Interviewer: What is the target?

Designer: A glyoxalase from Actinomycetes, possibly just one domain of it. The binder is an antibody Fv, and all structures and binding effects here are computed, with no experimental measurement behind them.

Interviewer: The target sequence is: MSDGITMLFVETHNWGKTAKFLQRVGFSLDFETDHNSGQLSNGDGAPVFVAEVPESQEPRMGVVVAVPDESVDAELDVVTPFEDTHYGTREMTVRDPDGRTWILRAPK

The starting design is: VH: EVQLVESGGGLVQPGGSLRLSCAASGYTISDYSINWVRQAPGKGLEWMGWINGGSGIIIYADSVKGRFTFSLDTSKSTAYLQMNSLRAEDTAVYYCARILVLSDKNYWGQGTLVTVSS VL: DIQMTQSPSSLSASVGDRVTITCKASQNISDFLAWYQQKPGKAPKALIYSASSLQSGVPYRFSGSGSGTDFTLTISSLQPEDFATYYCQQLYERPWTFGQGTKVEIK

In silico complex, binder last:
């Protein structure tokens, strides 16, 4: 069971520029990390987490789905099992039938 | 509170090598990122590069690329600057710093002096 | 690489003076600019982030302005502890270059 889409993730090659773009669209900075990443939001909508990736990596964007616990369907195509993130969450990465990456986030 | 402490500076001959350390304390993260900045005596600040332990991104300024290497030991909360093929113009105080782009949380160590002289 | 040019390189001023230091970027850097104060033998201390936002604990006599290529640090009434060297730094694109510095000396 899922508790729905809880946020979007956005990969970038430049944290500052991407964060500024979101601010111009109407988001506010919630916090910035020392990893050149952070979270932006605009009130009632889903927040956006932005993180830098290496220049060699195509930056992606996608969704984070809240799940009630780490007990997920065994048939899921797991890229990365549940692990601690540097921003204090438990996250699993799965692949959909078209190869897109989805993040499942459980309570810590 | 966050603290950064550089160490490992000293006198070294041209062509020599030296490893600097930047120990971090005062917060709990699995990884961290660090900027290296140097200042030659009587001169301005020079950004040397940056390492991000979370993403694996490492960026060097052209002046040090190929001769200097950044690394992290997250188990010790310590960043390292390996300097090779040292030249007289590398004589400087070396700082490590945590620099955020959009926020007021900015921390610098007190620096460590490296002198490259015969 | 983005070049940051400060003006003046040095200046002499008296306590109570209004001091203005400028920084010019070789290309548009939006508002991705920081200002630092450095006293002899000490590490730089951040004063301003995002061109105009005051760092916590920095006296209100310090202010920053500008966007794009032209930026200004102003000290509204110079105090004895403000005699130092000041640097700008762009945070728009790596390498995150500094200006060459402005030394503020007692007259």
């Amino acid at each position: 069971m899922s508790d729905g889409i809880t946020m979007l993730f956005v990969e970038t090659h430049n944290w500052g520029k991407t964060a500024k773009f979101l601010q111009r669209v109407g988001f506010s900075l919630d916090f910035e990390t020392d990893h050149n990443s952070g979270q932006l939001s605009n009130g009632d909508g889903a927040p956006v987490f932005v993180a830098e990736v290496p220049e060699s990596q195509e930056p992606r964007m996608g969704v984070v789905v809240a799940v009630p616990d780490e007990s997920v369907d065994a048939e899921l195509d797991v890229v990365t099992p549940f692990e601690d993130t540097h921003y204090g969450t438990r996250e699993m990465t799965v692949r959909d039938p078209d190869g897109r990456t989805w993040i499942l986030r459980a309570p810590k | 509170e966050v603290q950064l402490v550089e160490s490992g500076g000293g006198l070294v001959q041209p062509g020599g090598s030296l490893r600097l350390s930047c120990a971090a304390s005062g917060y709990t993260i699995s990884d961290y990122s660090i900027n290296w900045v140097r200042q030659a005596p009587g001169k301005g600040l020079e950004w040397m590069g940056w390492i991000n332990g979370g993403s694996g991104i490492i960026i060097y300024a052209d002046s040090v690329k190929g001769r200097f290497t950044f690394s992290l030991d997250t188990s010790k909360s310590t960043a390292y600057l390996q300097m090779n093929s040292l030249r007289a113009e590398d004589t400087a105080v070396y700082y490590c710093a945590r620099i955020l782009v959009l926020s007021d949380k900015n921390y610098w160590g007190q620096g460590t002096l490296v002198t490259v002289s015969s | 690489d983005i070049q940051m040019t400060q003006s003046p390189s040095s200046l002499s001023a008296s306590v109570g003076d209004r001091v203005t230091i400028t920084c010019k970027a070789s290309q548009n850097i939006s508002d991705f600019l920081a200002w630092y104060q450095q006293k002899p033998g000490k590490a730089p201390k951040a004063l301003i982030y995002s061109a105009s936002s005051l760092q916590s604990g920095v006296p209100y006599r310090f202010s920053g302005s500008g966007s794009g290529t032209d930026f200004t640090l102003t000290i509204s009434s110079l105090q004895p502890e403000d005699f130092a060297t000041y640097y700008c730094q762009q945070l728009y694109e790596r390498p995150w270059t500094f200006g060459q510095g402005t030394k503020v000396e007692i007259k």

Where is the site?

Designer: It spans a helical stretch including W15, G16, K17 and K20, a strand and loop from E32 to N36, and a patch from E52 to P54. Numbering is sequential along each chain. Binder residues carry VH or VL, and unlabelled ones belong to the target.

Interviewer: How would VH Y32G, VH S103N and VL Y92H together change the interaction?

Designer: They are predicted to weaken it. VH N103 in CDR-H3 keeps the backbone hydrogen bond to E32 but loses serine's additional one. VL H92 preserves the contacts with N14 and K17, and VH 32 only grazes the target either way. The lost bond or glycine's flexibility could be responsible.

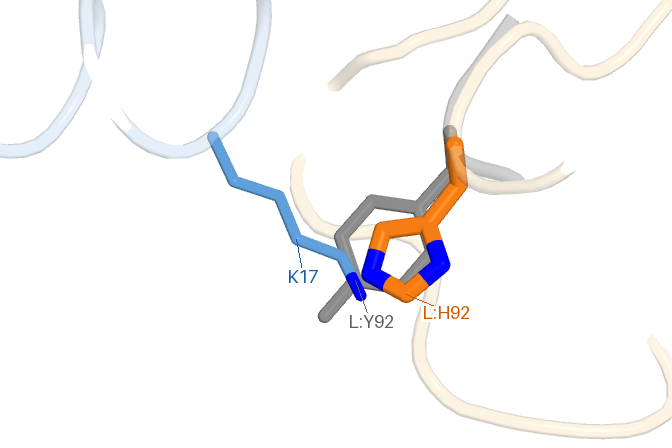
VL Y92H beside the target's K17, with the old side chain gray, the new one orange and target residues blue. Each close-up shows one of several predicted models, with close polar atoms joined by dashes; the discussion ignores those that don't recur across predictions.

Interviewer: What would you expect VL F32Y to do to binding?

Designer: Probably weaken it. This CDR-L1 phenylalanine lies against G16, K17 and K20. Tyrosine keeps all three and adds a hydrogen bond to the G16 backbone, so the contacts don't explain the decline.

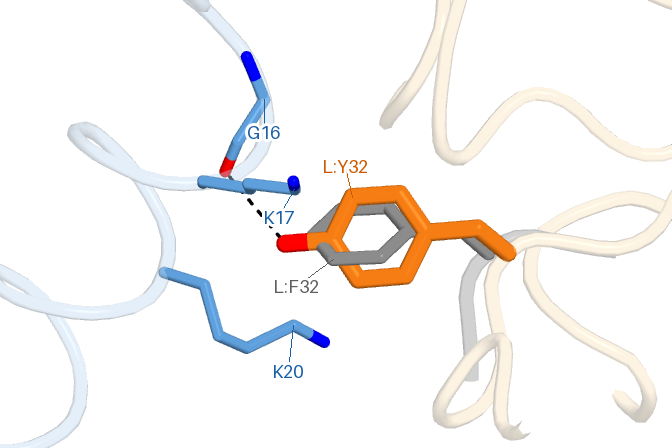
VL F32Y with the target's G16, K17 and K20.

Interviewer: Do VH D31S, VH W50Y and VH L102R weaken or strengthen binding?

Designer: Neither; the prediction is steady. VH S31 trades a backbone hydrogen bond to H35 for packing, and VH Y50 adds a hydrogen bond to N36. VH R102 leaves W15 and bonds to Q23, but brings positive charge close to K20. Gains and losses may cancel.

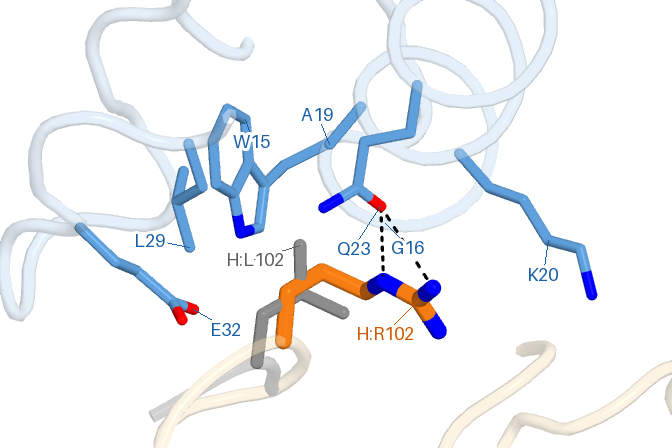
VH L102R with the target's W15, G16, K20, Q23 and E32.

Interviewer: How would VH S55R, VL F32L and VL E93D change things?

Designer: They likely wouldn't, by the prediction. VH R55 stays peripheral, and VL L32 covers G16 and K20 but not K17. The shorter VL D93 stops packing against K17, yet retains their salt bridge and bonds to N14. The starting design remains the running best.

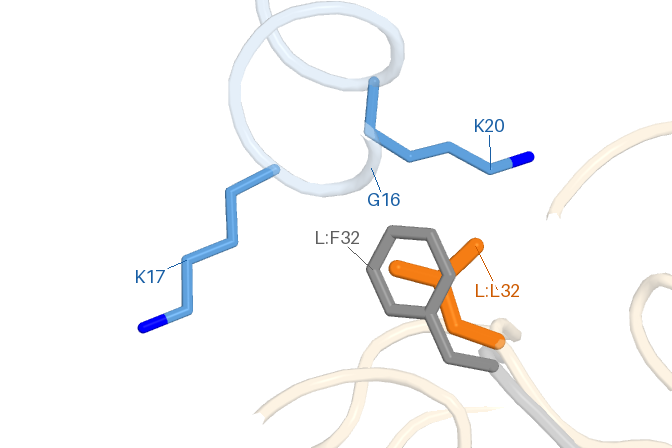
VL F32L with the target's G16, K17 and K20.

Interviewer: What do you expect from VH S33H?

Designer: Probably weaker binding. This CDR-H1 serine hydrogen-bonds to the D34 backbone. Histidine keeps that bond and presses against D34, while VH L100 loses its own contact there. The ring may crowd its neighbour.

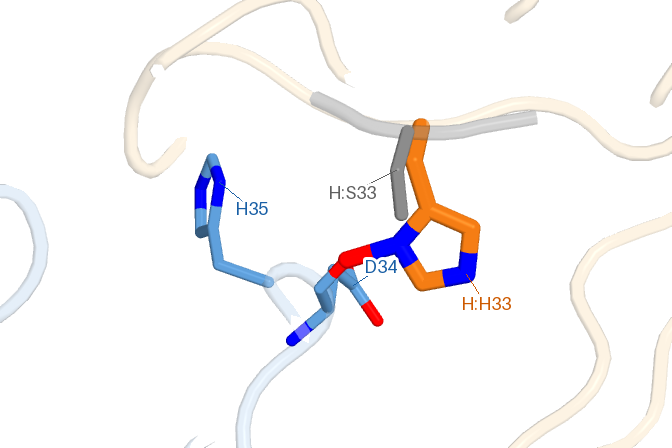
VH S33H with the target's D34 and H35.

Interviewer: Does VH Y32F weaken or strengthen binding?

Designer: It strengthens it in the model, and this mutant becomes the running best. Both rings only brush D34 and H35, but the adjacent VH S33 gains a hydrogen bond to H35. Removing the hydroxyl may let CDR-H1 settle differently, so the benefit looks indirect.

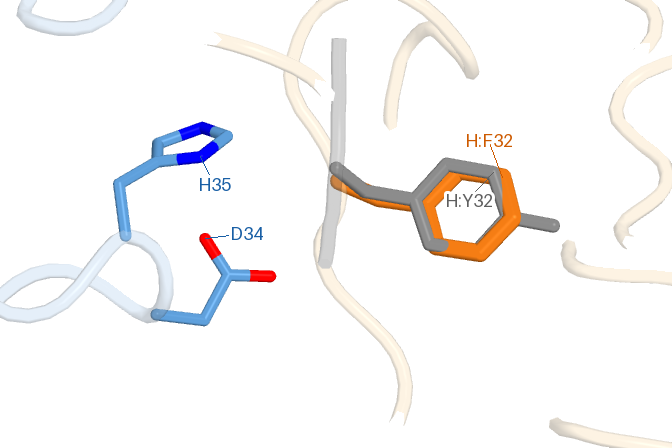
VH Y32F with the target's D34 and H35.

Interviewer: With that carried forward, how would VH S55V change the interaction?

Designer: No real change is predicted. Serine and valine both sit at the rim, near E52. VH S33 and VH G54 lose hydrogen bonds to H35, which suggests those bonds aren't decisive.

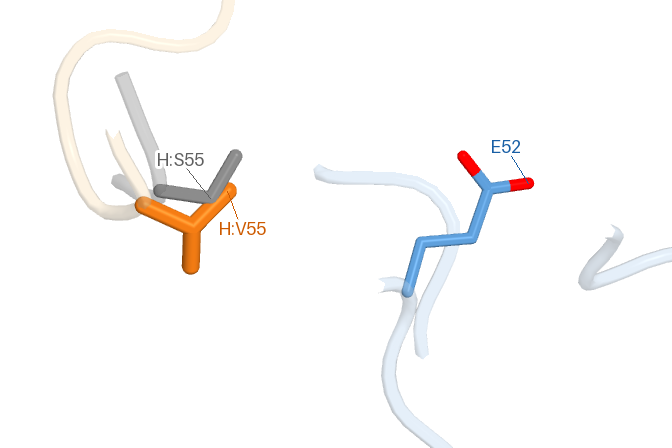
VH S55V with the target's E52.

Interviewer: What would you expect from VH Y27R, VH D31G and VH S33D?

Designer: Probably weaker binding. VH R27 finds no lasting partner, VH G31 loses the backbone bond to H35, and VH D33 merely rests on H35, giving up serine's bonds to D34 and H35. An acid near D34 is plausibly unwelcome, though no edit can be singled out.

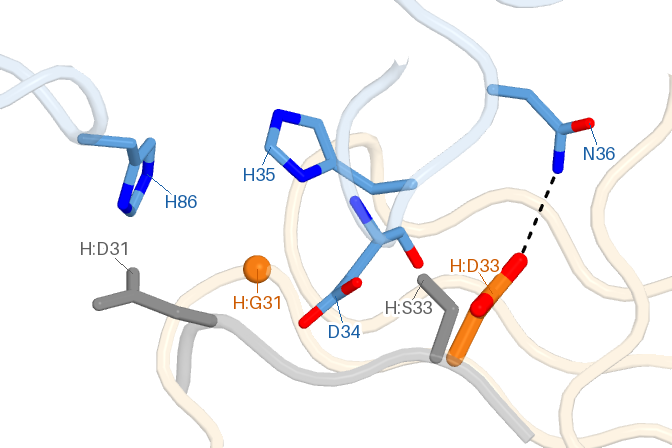
VH S33D and VH D31G with the target's D34, H35, N36 and H86.

Interviewer: Does VL F32Y weaken or strengthen the current running best?

Designer: It weakens predicted binding by a large margin. Tyrosine again bonds to the G16 backbone, and this time loses phenylalanine's contact with K17. Burying a hydroxyl against this helix may cost more than the bond repays.

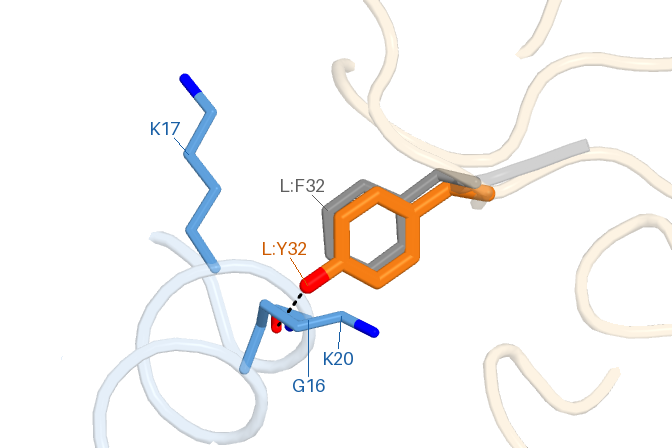
VL F32Y with the target's G16, K17 and K20.

Interviewer: How would VH D31F, VH S33N and VH L102P change the interaction?

Designer: They are predicted to weaken it greatly. The original residues hold D34 and H35 from CDR-H1, and W15, L29 and E32 from CDR-H3. The mutant can't be placed reliably, so its contacts are unknown. Proline has no backbone NH and could disrupt bonding to E32, but any of the three might contribute.

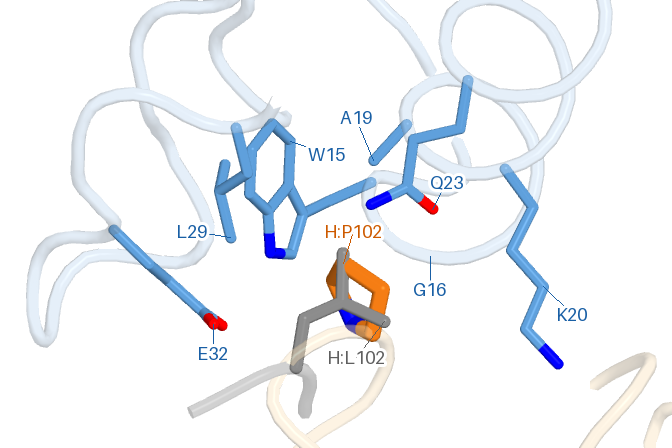
VH L102P with the target's W15, L29 and E32.

Interviewer: What do you expect from VH I57K, VH L102E and VL Y92W?

Designer: Probably much weaker binding, again with no trustworthy arrangement of the complex. VH I57 had rested on V53 and P54, and VH L102 on W15 and L29. Charges may suit those hydrophobic patches poorly, especially an acid near E32. The extra bulk of VL W92 by K17 could also matter.

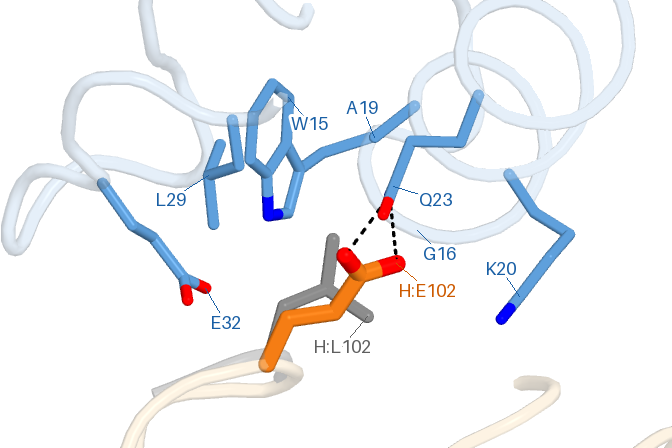
VH L102E with the target's W15, L29 and E32.

Interviewer: Does VH G53I weaken or strengthen binding?

Designer: It weakens it in the model. This CDR-H2 glycine just reaches H35, whereas isoleucine makes no stable contact, and VH S33 loses its H35 bond. The loop may need glycine's small size or backbone freedom.

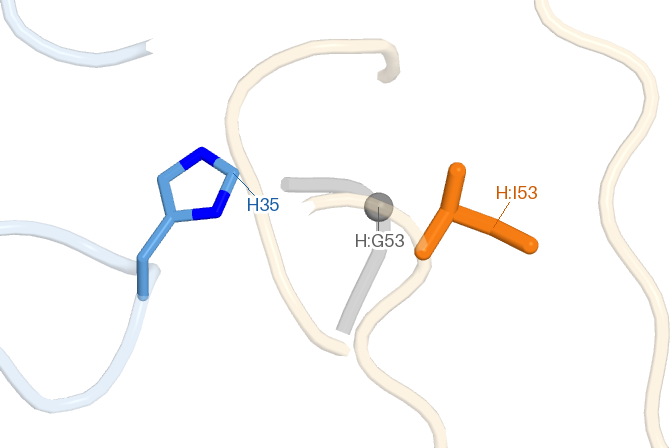
VH G53I with the target's H35.

Interviewer: How would VL W96I change the interaction?

Designer: It is predicted to weaken it. The CDR-L3 tryptophan only skims N36. Isoleucine loses that contact, and VL R94 loses its hydrogen bond to N36. The ring may help support the loop.

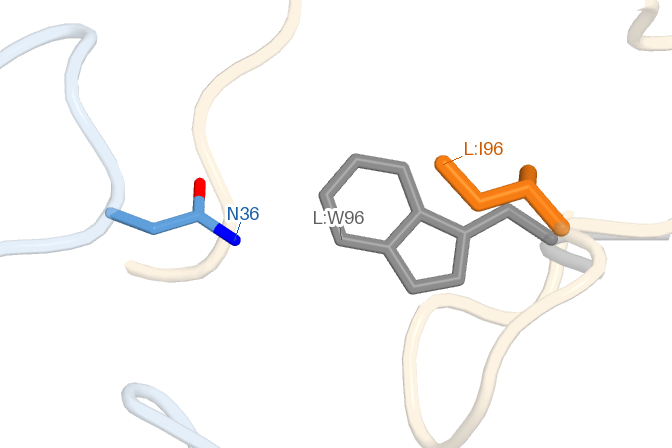
VL W96I with the target's N36.

Interviewer: What would you expect VL F32S to do?

Designer: Probably weaken binding. Serine gives up the packing on G16 and K17 and hardly reaches K20. It seems too small and polar to cover the helix and the hydrocarbon stems of its lysines.

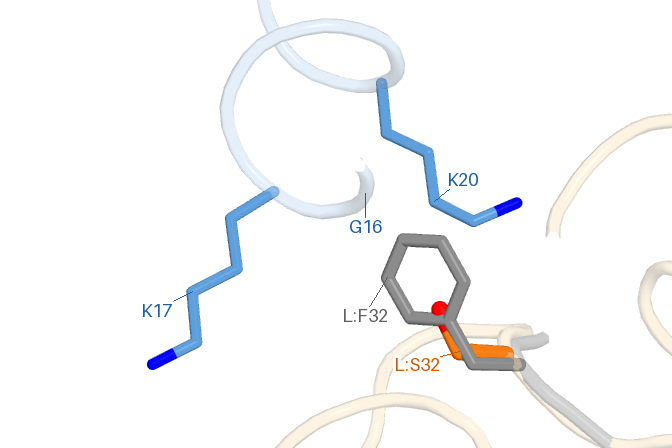
VL F32S with the target's G16, K17 and K20.

Interviewer: Does VL F32L alone weaken or strengthen binding?

Designer: Neither; the prediction holds steady. Leucine loses K17 but covers G16 and K20, while VH trades several H35 hydrogen bonds for bonds to D34. Nonpolar coverage appears to matter more than an aromatic ring. The running best keeps its phenylalanine.

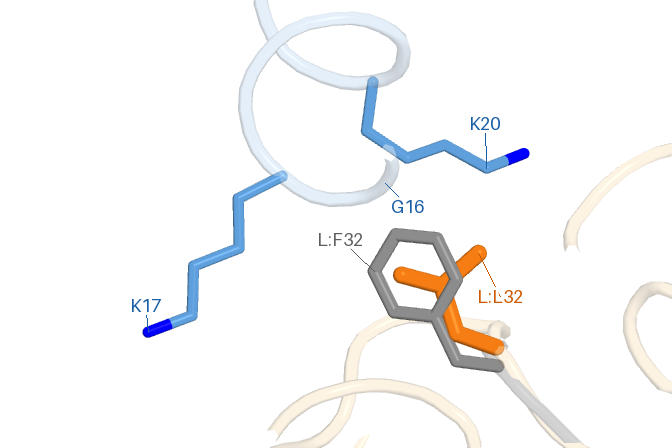
VL F32L with the target's G16, K17 and K20.

Interviewer: How would VL Y92E change the interaction?

Designer: It is predicted to weaken it. Glutamate keeps tyrosine's backbone bond to N14 and its packing on K17, and adds a salt bridge to that lysine. But VL E93 already pairs with K17 and now stops packing against it, so the two acids may compete.

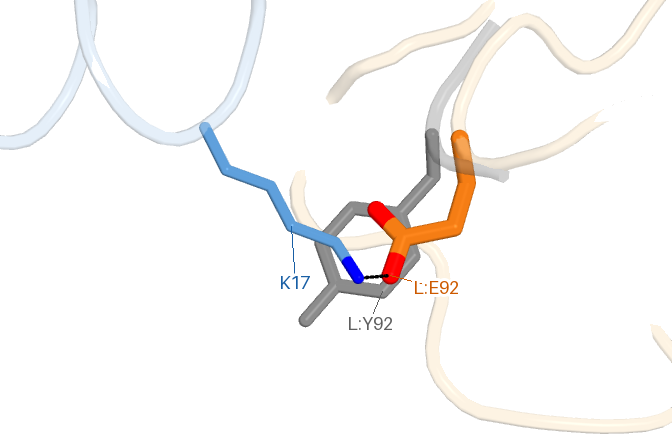
VL Y92E with the target's K17.

Interviewer: What do you expect from VH Y27R, VH W50S and VL W96H?

Designer: Probably no change in binding. VH S50 and VL H96 both lose touch with N36. However, VH R27 now forms a salt bridge with D34, VH F32 packs against D34, and VH S33 bonds to N36. These gains may offset the lost rings.

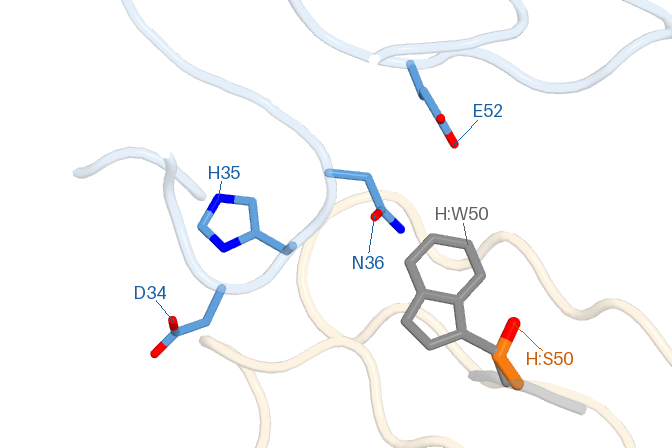
VH W50S with the target's D34, H35, N36 and E52.

Interviewer: Do VH G54P, VH V101I and VL F32L weaken or strengthen binding?

Designer: They strengthen it in the model, giving a new running best. VH P54 trades glycine's backbone bond to H35 for packing against H35 and H86, and may stiffen CDR-H2. VH I101 keeps valine's contacts with W15 and E32, and VL L32 again covers G16 and K20. Nearby, VH L100 gains contact with T33. VL F32L was neutral alone, which hints at the VH edits, but their shares can't be separated.

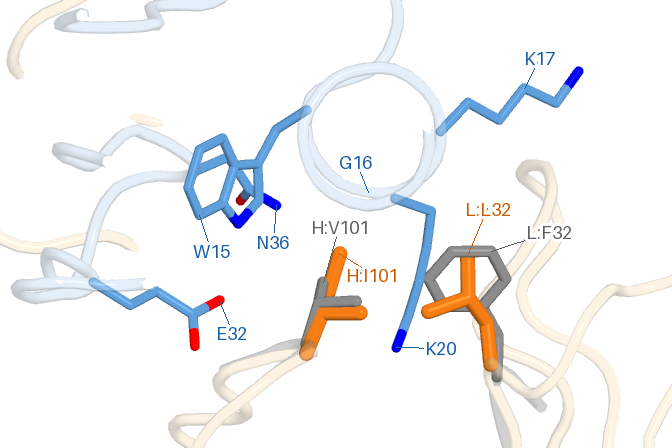
VH V101I and VL F32L with the target's W15, G16, K17, K20 and E32.

Interviewer: Which design is best overall?

Designer: That last mutant, carrying VH Y32F, VH G54P, VH V101I and VL F32L. It is predicted to bind better than the start, with moderate confidence in the modelled interface.

Its sequence is: VH: EVQLVESGGGLVQPGGSLRLSCAASGYTISDFSINWVRQAPGKGLEWMGWINGPSGIIIYADSVKGRFTFSLDTSKSTAYLQMNSLRAEDTAVYYCARILILSDKNYWGQGTLVTVSS VL: DIQMTQSPSSLSASVGDRVTITCKASQNISDLLAWYQQKPGKAPKALIYSASSLQSGVPYRFSGSGSGTDFTLTISSLQPEDFATYYCQQLYERPWTFGQGTKVEIK

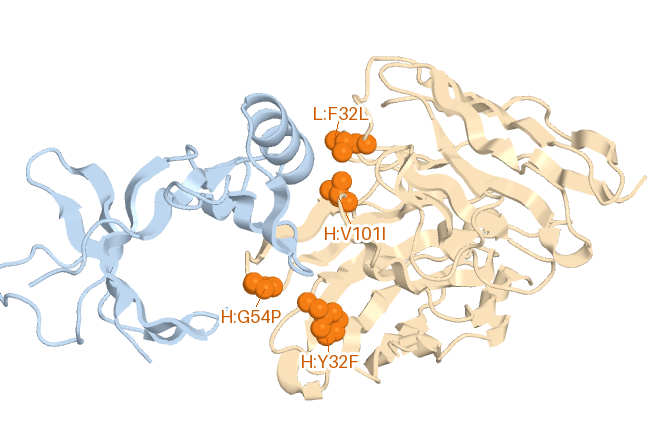
The final complex, with the target pale blue, the binder pale orange and side chains that differ from the start as orange spheres.

Interviewer: What does this target want from a binder?

Designer: The predictions favor a CDR-H3 that hydrogen-bonds to E32 through the backbone of VH 101 to 103 and through VH S103, with aliphatic side chains at VH 101 and 102 against W15. Around D34 and H35, they favor phenylalanine at VH 32, serine at VH 33 and glycine at VH 53. Proline at VH 54 fits in the combination tried, and VH I57 covers V53 and P54.

Against the helix, they favor phenylalanine or leucine at VL 32 and tyrosine at VL 92. The best design also retains salt bridges from VH R98 to D34, VL D31 to K20, VL E93 to K17 and VL R94 to E52.

They argue against tyrosine or serine at VL 32, a second acid at VL 92, added bulk at VH 33 or 53, and isoleucine at VL 96. Proline and glutamate at VH 102 are suspect, though each came with other edits. An extra hydrogen bond or salt bridge doesn't by itself improve predicted binding here.